The target is a DUF309 domain-containing protein from a Planctomycetales bacterium.

Target sequence: MMSNIPVLLPATQMPPYSYVPGKFPHPIRDPKGHSFGTAAEKVMYLDPDKWDYCDTYLRGIDLFNHGYYWESHESWEAVWNAAGREGTVADFIKGLIKLAAASVKAREGSAIGVARHATRGDKLFGKVQAETPNLMGLSLVELREFAQHLASNAEQVVNTSDAPVARLHDYVLVPAKTNATKTV

Starting binder sequence: QAFSDLVYYFANNRDFLRDPEFRRVVRAFDENDYAAFASSPRGRRIADLLRGLSTWDRDKLLDAVEAAQ

Modelled complex:
């Protein structure tokens, strides 16, 4: 479907497929994988007030919005490590990671897995929401509504298509400075 | 690489998947609740193994823990 999904990093090429276990080669471990021989991305420093300068964070968003859920998961893991794995920012990134994990489960055909990961993502976003309504350009109310929608509609979201990419969600992550009350 | 092999081993071993401390630490790590395992040497060793895994492998381990009865 041709849609007007914003691209935050237009110079970055998308992989030729999004990894789904059992359908495509593992991106890194398999010699036929789309990223074979490449080093895992590292984020050396994360300033959550300058999230719009963190290419790895923005790449995770672009990947997620375009149906590259496993790849989005991996990009946000690098951000999660840089956030120190503990605290409000780490909880926020882990929540995004859980949305990506739920989406891979949908591509694997596991409605139970969709609901499990989406519910845990919502719980993490709830911890963040208790501290702030917006973080790193995204609304916690919107993120929670999306996570709850995934959990409640897990069977309908399942999509085991053999297409190299299958975009599952109408919701699009659109970060904005107006959602980052302490940024700038 | 070696950690991925360990995750496969644990995910297919019902004794670990049913162990109350292993299950508790896996869940707590997934919630970023590090205080839940700080007081136990075995809990810290489990957390150290989890820390060395990718988030993807930890998600698979959580799925295995939750599926086990």
């Amino acid at each position: 479907m041709m849609s007007n999904i914003p691209v935050l990093l237009p110079a970055t090429q998308m992989p030729p497929y999004s990894y789904v276990p059992g359908k495509f080669p593992h991106p890194i471990r398999d010699p036929k994988g789309h990223s074979f021989g490449t080093a895992a991305e590292k984020v050396m420093y994360l300033d959550p007030d300058k999230w719009d300068y963190c290419d790895t964070y923005l790449r995770g968003i672009d990947l997620f919005n375009h149906g590259y859920y496993w790849e989005s998961h991996e990009s946000w893991e690098a951000v999660w490590n840089a956030a120190g794995r503990e605290g409000t920012v780490a909880d926020f990134i882990k929540g995004l990671i859980k949305l990506a994990a739920a989406s891979v489960k949908a591509r694997e055909g596991s409605a139970i897995g969709v609901a499990r990961h989406a519910t845990r993502g919502d719980k993490l976003f709830g911890k963040v929401q208790a501290e702030t309504p917006n973080l790193m350009g995204l609304s916690l109310v919107e993120l929670r509504e999306f996570a709850q929608h995934l959990a409640s509609n897990a069977e309908q979201v399942v999509n085991t298509s053999d297409a190299p990419v299958a975009r599952l969600h109408d919701y699009v992550l659109v970060p904005a400075k107006t959602n980052a009350t302490k940024t700038v | 690489q070696a950690f991925s092999d360990l995750v496969y081993y644990f995910a297919n071993n019902r004794d670990f998947l049913r162990d109350p401390e292993f299950r508790r630490v896996v869940r707590a790590f997934d919630e970023n609740d590090y205080a839940a395992f700080a007081s136990s040497p075995r809990g810290r060793r489990i957390a150290d193994l989890l820390r060395g895994l990718s988030t993807w492998d930890r998600d698979k381990l959580l799925d295995a823990v939750e599926a086990a009865q």

All structures and changes in binding described here were computed, not measured.

## Variant 1: E66D

Once E66D was made, the binder was predicted to grip the target more loosely than the starting design, which remained the current lead. Binder Glu66, in helix 6, had rested against target Arg116. The shorter aspartate gave no reliable pose, so contacts could not explain the loss.

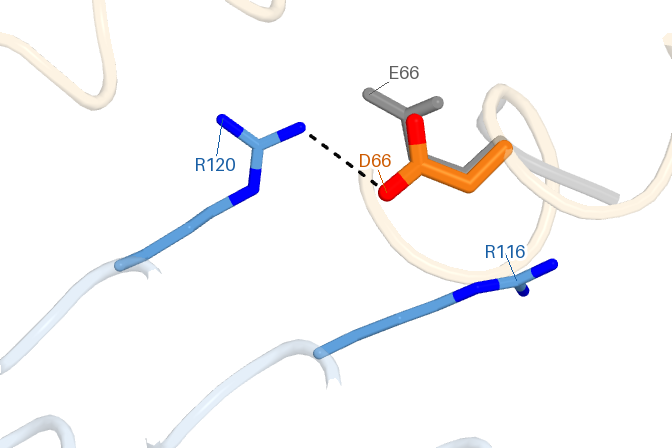
E66D beside target Arg116 and Arg120, with the old side chain gray, the new one orange and target residues blue. In every panel, a dashed line is a polar contact in that particular model; the discussion ignores those that don't recur across predictions.

## Variant 2: F29L

F29L pushed predicted binding upward and became the current lead. In binder helix 3, Phe29 had only grazed target Trp80 and Lys94, whereas Leu29 hydrogen-bonded to Lys94 through its backbone. Binder Thr55 also shifted its packing from target His73 to Trp80. The smaller side chain may have let the helix settle closer.

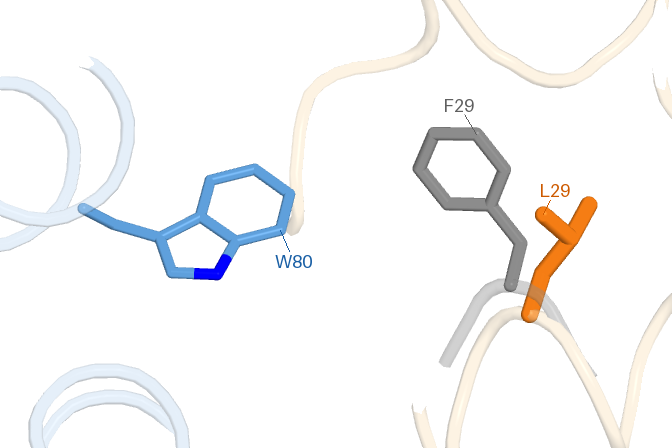
F29L beside target Trp80.

## Variant 3: R27Q/L53F

With R27Q/L53F present, the binder's modelled hold loosened, and neither mutation was kept. Arg27 in helix 3 and Leu53 in a loop had made backbone hydrogen bonds to target Arg120 and Arg85, respectively. Gln27 found no lasting contact and Phe53 only brushed Arg85. Either lost bond could have mattered.

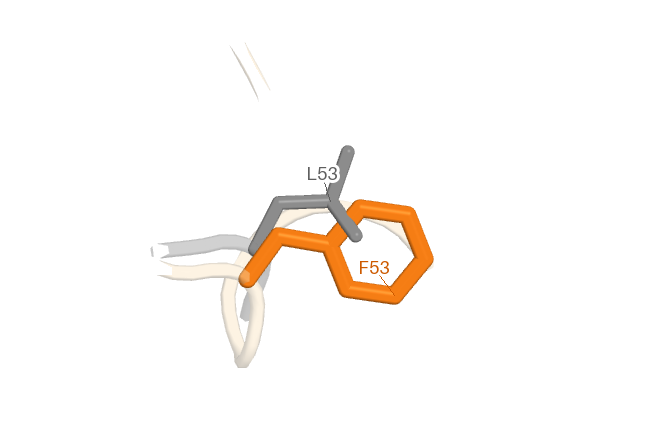
L53F, with no target residue near enough to draw.

## Variant 4: E31D

The E31D variant gained predicted affinity and became the current lead. Like the glutamate, Asp31 in helix 3 formed salt bridges with target Arg120 and Lys123 and a backbone hydrogen bond to Lys127, but it packed against Lys123 instead of Arg120. A shorter acid may have held the same charge pairs with less flexibility to give up.

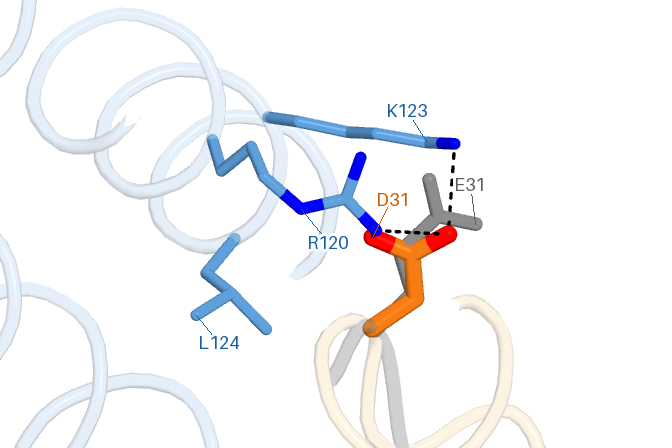
E31D beside target Arg120, Lys123 and Leu124.

## Variant 5: D63M

After D63M, the predicted grip was looser than the current lead's, so the mutation was dropped. Asp63 in helix 6 had formed salt bridges with target Lys105 and Arg116 and a hydrogen bond to His117. Methionine merely lay against Arg116, probably a poor substitute for an acid among these basic residues.

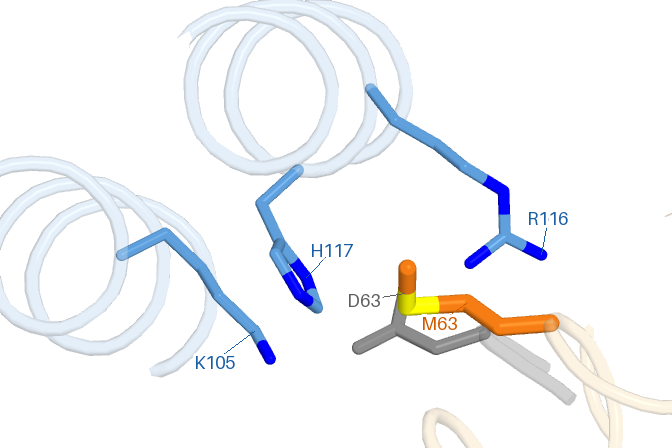
D63M beside target Lys105, Arg116 and His117.

## Variant 6: D31N

D31N drove computed binding down and was discarded. Asn31 kept the backbone hydrogen bond to target Lys127 but lost both salt bridges, to Arg120 and Lys123, and the packing on Lys123. Since asparagine is nearly the same size as aspartate, the missing charge was the likely cause.

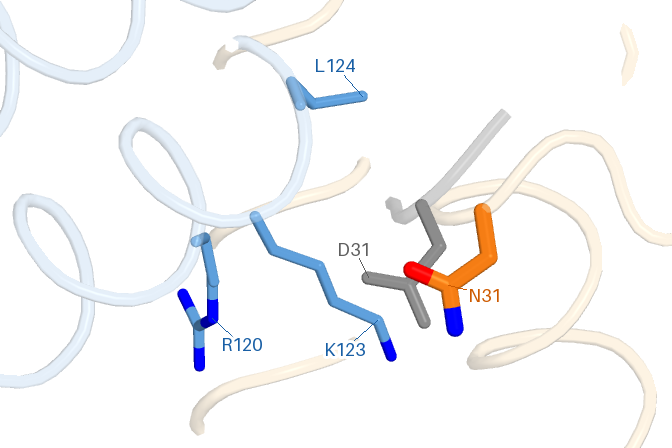
D31N beside target Arg120, Lys123 and Leu124.

## Variant 7: D31N/E66D

With D31N/E66D, the predicted hold loosened sharply, and the current lead stood. Asn31 only skimmed target Lys123 and Lys127, while Asp66 traded packing on Arg116 for a salt bridge with Arg120. That bridge evidently did not compensate, and each mutation had already fared worse alone.

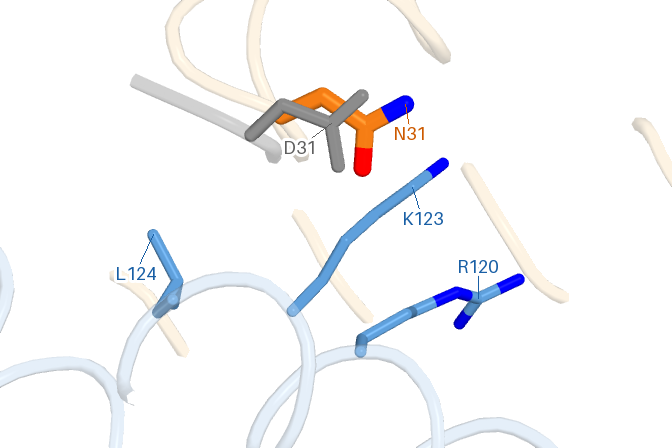
D31N, from the double mutant, beside target Arg120, Lys123 and Leu124.

## Variant 8: G52E/R58Q

G52E/R58Q brought a gain in predicted affinity, and both mutations entered the current lead. In helix 6, Arg58 had packed on target Trp80 but sat near the like charges of Arg85 and Lys94; neutral Gln58 hydrogen-bonded to Lys94 instead. In the loop, Glu52 lost the glycine's backbone hydrogen bond to Arg85 and made only glancing contact. Relief of repulsion was a plausible explanation, though neither mutation was tested alone.

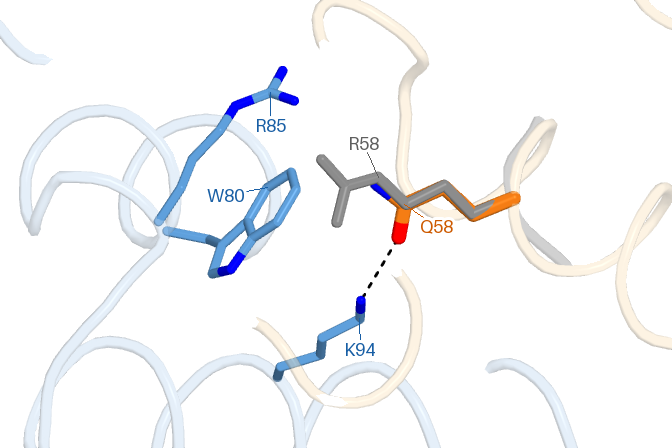
R58Q beside target Trp80, Arg85 and Lys94.

## Variant 9: L29Y/E52K

Once L29Y/E52K was introduced, the binder was expected to grip far more loosely, and the pair was set aside. Tyr29 hydrogen-bonded to target Arg85 but gave up the backbone bond to Lys94, which also lost its bond with binder Gln58. Lys52 had no stable contact. The returning aromatic bulk, the added positive charge near a basic surface, or both could have been responsible.

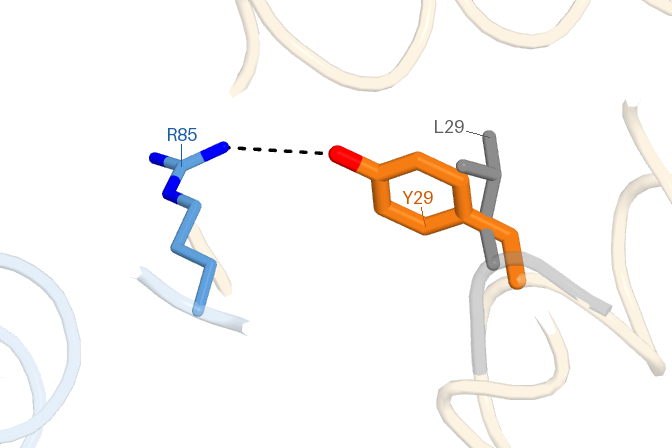
L29Y beside target Arg85.

## Variant 10: A67D

A67D raised predicted binding and joined the current lead. Ala67, near the end of helix 6, had made no consistent contact, whereas Asp67 formed a salt bridge with target Arg116. This probably reinforced a site already engaged by binder Asp63. Elsewhere, binder Tyr34 gained packing on target Arg85, and binder Thr55 a hydrogen bond to target His73.

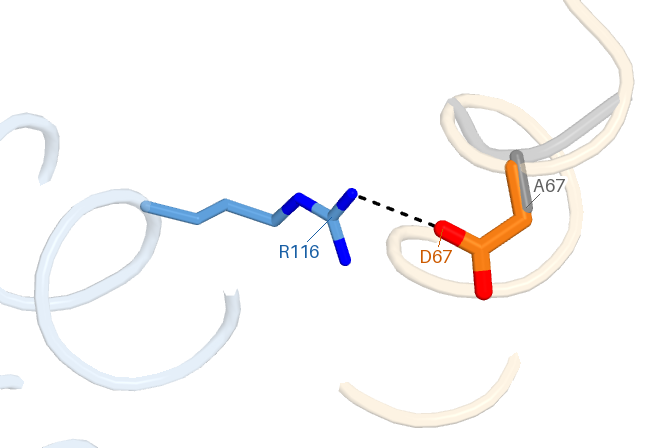
A67D beside target Arg116.

## Variant 11: D63W

With D63W in place, the modelled hold weakened, and Asp63 was retained. Tryptophan spread over target Arg116, His117 and Arg120 but forfeited the salt bridges to Lys105 and Arg116 and the hydrogen bond to His117. As with methionine, nonpolar contact apparently could not replace charge pairing.

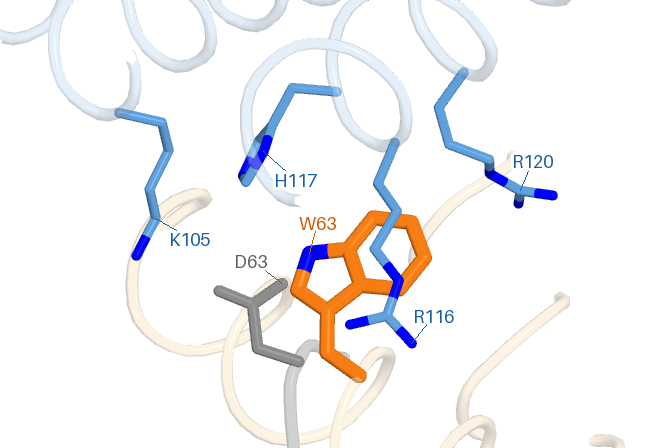
D63W beside target Lys105, Arg116, His117 and Arg120.

## Variant 12: L62A

The L62A variant showed a large loss of predicted affinity and was dropped. Leu62 in helix 6 had packed against target Arg116 and Arg120, whose long side chains offer some nonpolar surface. Alanine may have left a gap there, but the variant's pose was too uncertain to tell.

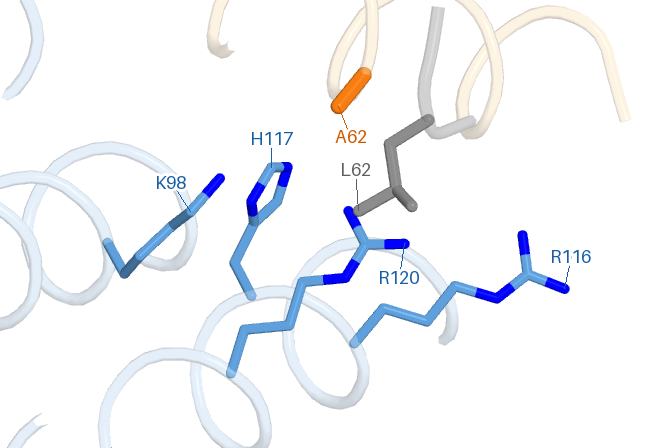
L62A beside target Lys98, Arg116, His117 and Arg120.

## Variant 13: N32H

After N32H, the computed grip was looser, leaving the current lead unchanged. The binder's loop residue Asn32 had hydrogen-bonded to target Asp91, Lys94 and the backbone of Ala90, and packed on Lys94. His32 kept only the Asp91 bond and leaned on Glu86. Binder Leu29 and Asp30 also lost their backbone bonds to Lys94, suggesting that the ring disturbed a network suited to the small amide.

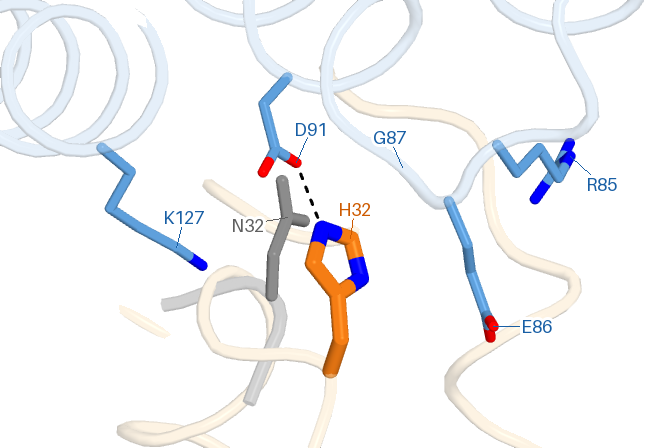
N32H beside target Arg85, Glu86, Gly87, Asp91 and Lys127, with the old binder laid onto the new pose.

## Variant 14: T55E

T55E lowered predicted binding and was not carried forward. Thr55 in helix 6 had hydrogen-bonded to target His73 and Glu77 while packing on Glu77, Trp80 and Ile97. Glu55 kept most of this, packed more widely and added a salt bridge with Lys98, but lost the side-chain hydrogen bond to Glu77. Placing an acid beside Glu77, in a partly nonpolar site, may have cost more than the bridge returned.

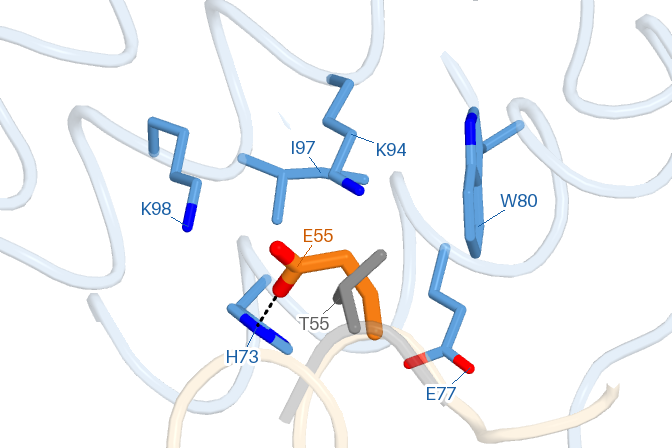
T55E beside target His73, Glu77, Trp80, Lys94, Ile97 and Lys98.

## Variant 15: L62N

With L62N, the predicted hold slackened greatly, so Leu62 stayed. No trustworthy pose emerged to show what replaced its packing on target Arg116 and Arg120. Together with the alanine result, this suggested a need for a sizeable nonpolar side chain.

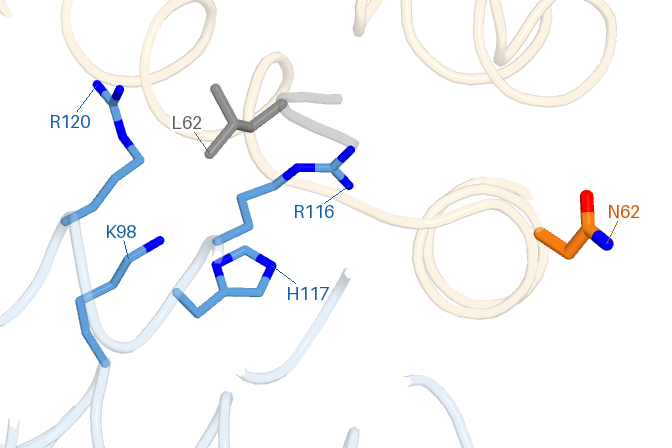
L62N beside target Lys98, Arg116, His117 and Arg120, with the variant laid onto the earlier design's pose.

## Variant 16: Y34L

The Y34L variant lost predicted affinity and was discarded. Tyr34 in helix 4 had lain against target Arg85 and Glu86, while leucine made no persistent contact. The longer, flat aromatic side chain was probably better able to reach this target loop.

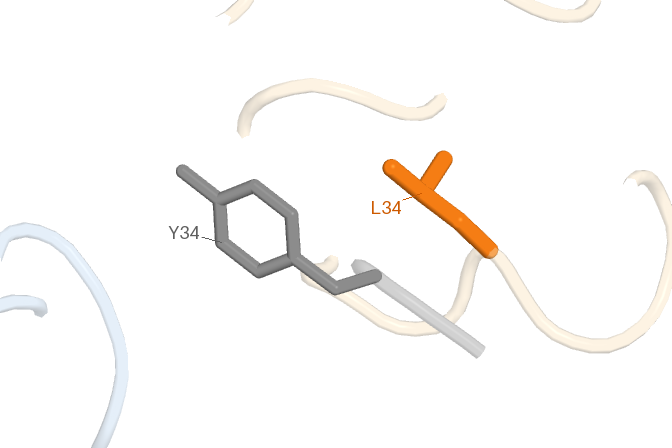
Y34L, with the old binder laid onto the new pose and no target residue near enough to draw.

## Variant 17: L29V/E66K

Once L29V/E66K was made, the modelled grip was far looser than the current lead's, and neither mutation was kept. Val29 lost the backbone hydrogen bond to target Lys94 and scarcely reached that residue. Lys66 still packed on Arg116 but brought a positive charge close to Arg120, which also lost its salt bridge with binder Asp31. Both repulsion and a poorer fit at position 29 could have contributed.

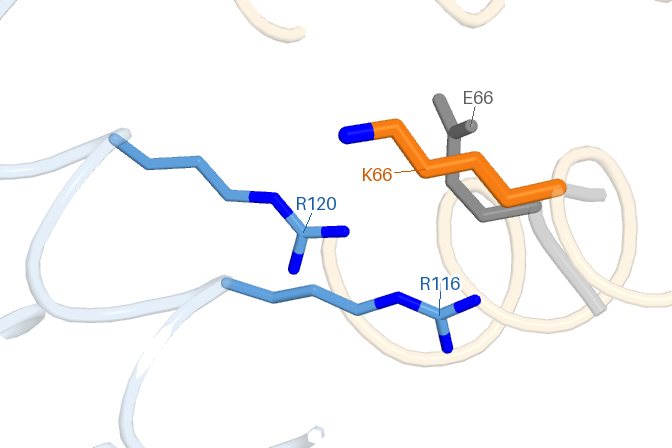
E66K beside target Arg116 and Arg120.

## Variant 18: D30Q/E66Q

D30Q/E66Q sent predicted binding steeply down, and the current lead stood. Asp30 in helix 3 had formed salt bridges with target Lys98 and Arg120 and a backbone hydrogen bond to Lys94. Gln30 was left with a hydrogen bond to Lys98 and packing on Arg120. Gln66 kept its packing on Arg116 and added hydrogen bonds to Arg116 and Arg120. Removing two acids from a basic site probably outweighed the new bonds, though their shares could not be separated.

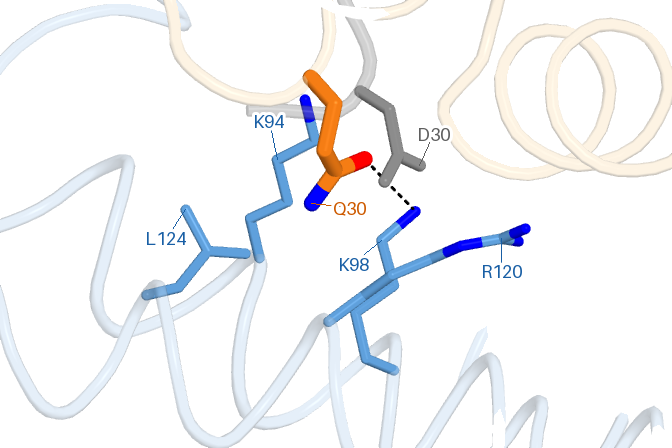
D30Q beside target Lys94, Lys98, Arg120 and Leu124.

## Final design

The best design was variant 10, carrying F29L/E31D/G52E/R58Q/A67D. It was predicted to bind far better than the starting design, with a confidently modelled interface.

Final sequence: QAFSDLVYYFANNRDFLRDPEFRRVVRALDDNDYAAFASSPRGRRIADLLRELSTWDQDKLLDAVEDAQ

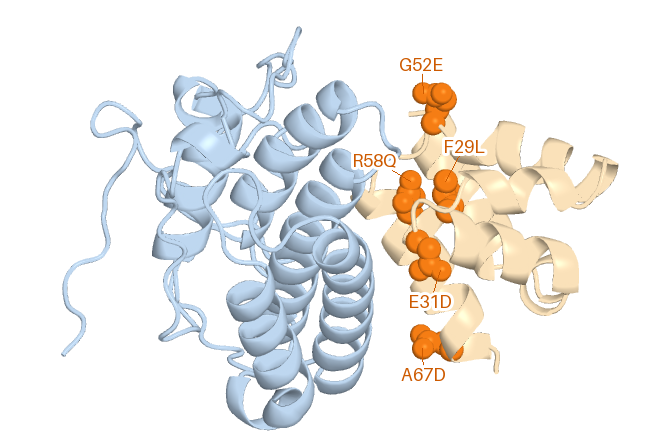
The final complex, with the target pale blue, the binder pale orange and side chains that differ from the start as orange spheres.

## What the target wants

The predictions favored acids facing the target's basic surface: binder Asp30 with target Lys98 and Arg120, Asp31 with Arg120 and Lys123, Asp63 with Lys105 and Arg116, and Asp67 with Arg116. Aspartate was preferred to glutamate at binder position 31, and the reverse at 66.

For packing, they favored binder Leu62 against target Arg116 and Arg120, Tyr34 against Arg85 and Glu86, and leucine rather than phenylalanine at 29. Small polar side chains suited binder position 32, where asparagine linked target Ala90, Asp91 and Lys94, and position 55, where threonine bonded to His73 and Glu77. Binder Trp56, against target Pro21, Trp70, His73 and Val104, and Asp59, paired with Lys98, also lay in the final interface but were never varied.

The predictions argued against neutralizing the acids at binder positions 31 and 63, putting a small or polar residue at 62, or putting an acid beside target Glu77. Positive charge near the target's arginines also looked unfavorable, although that evidence came only from double mutants.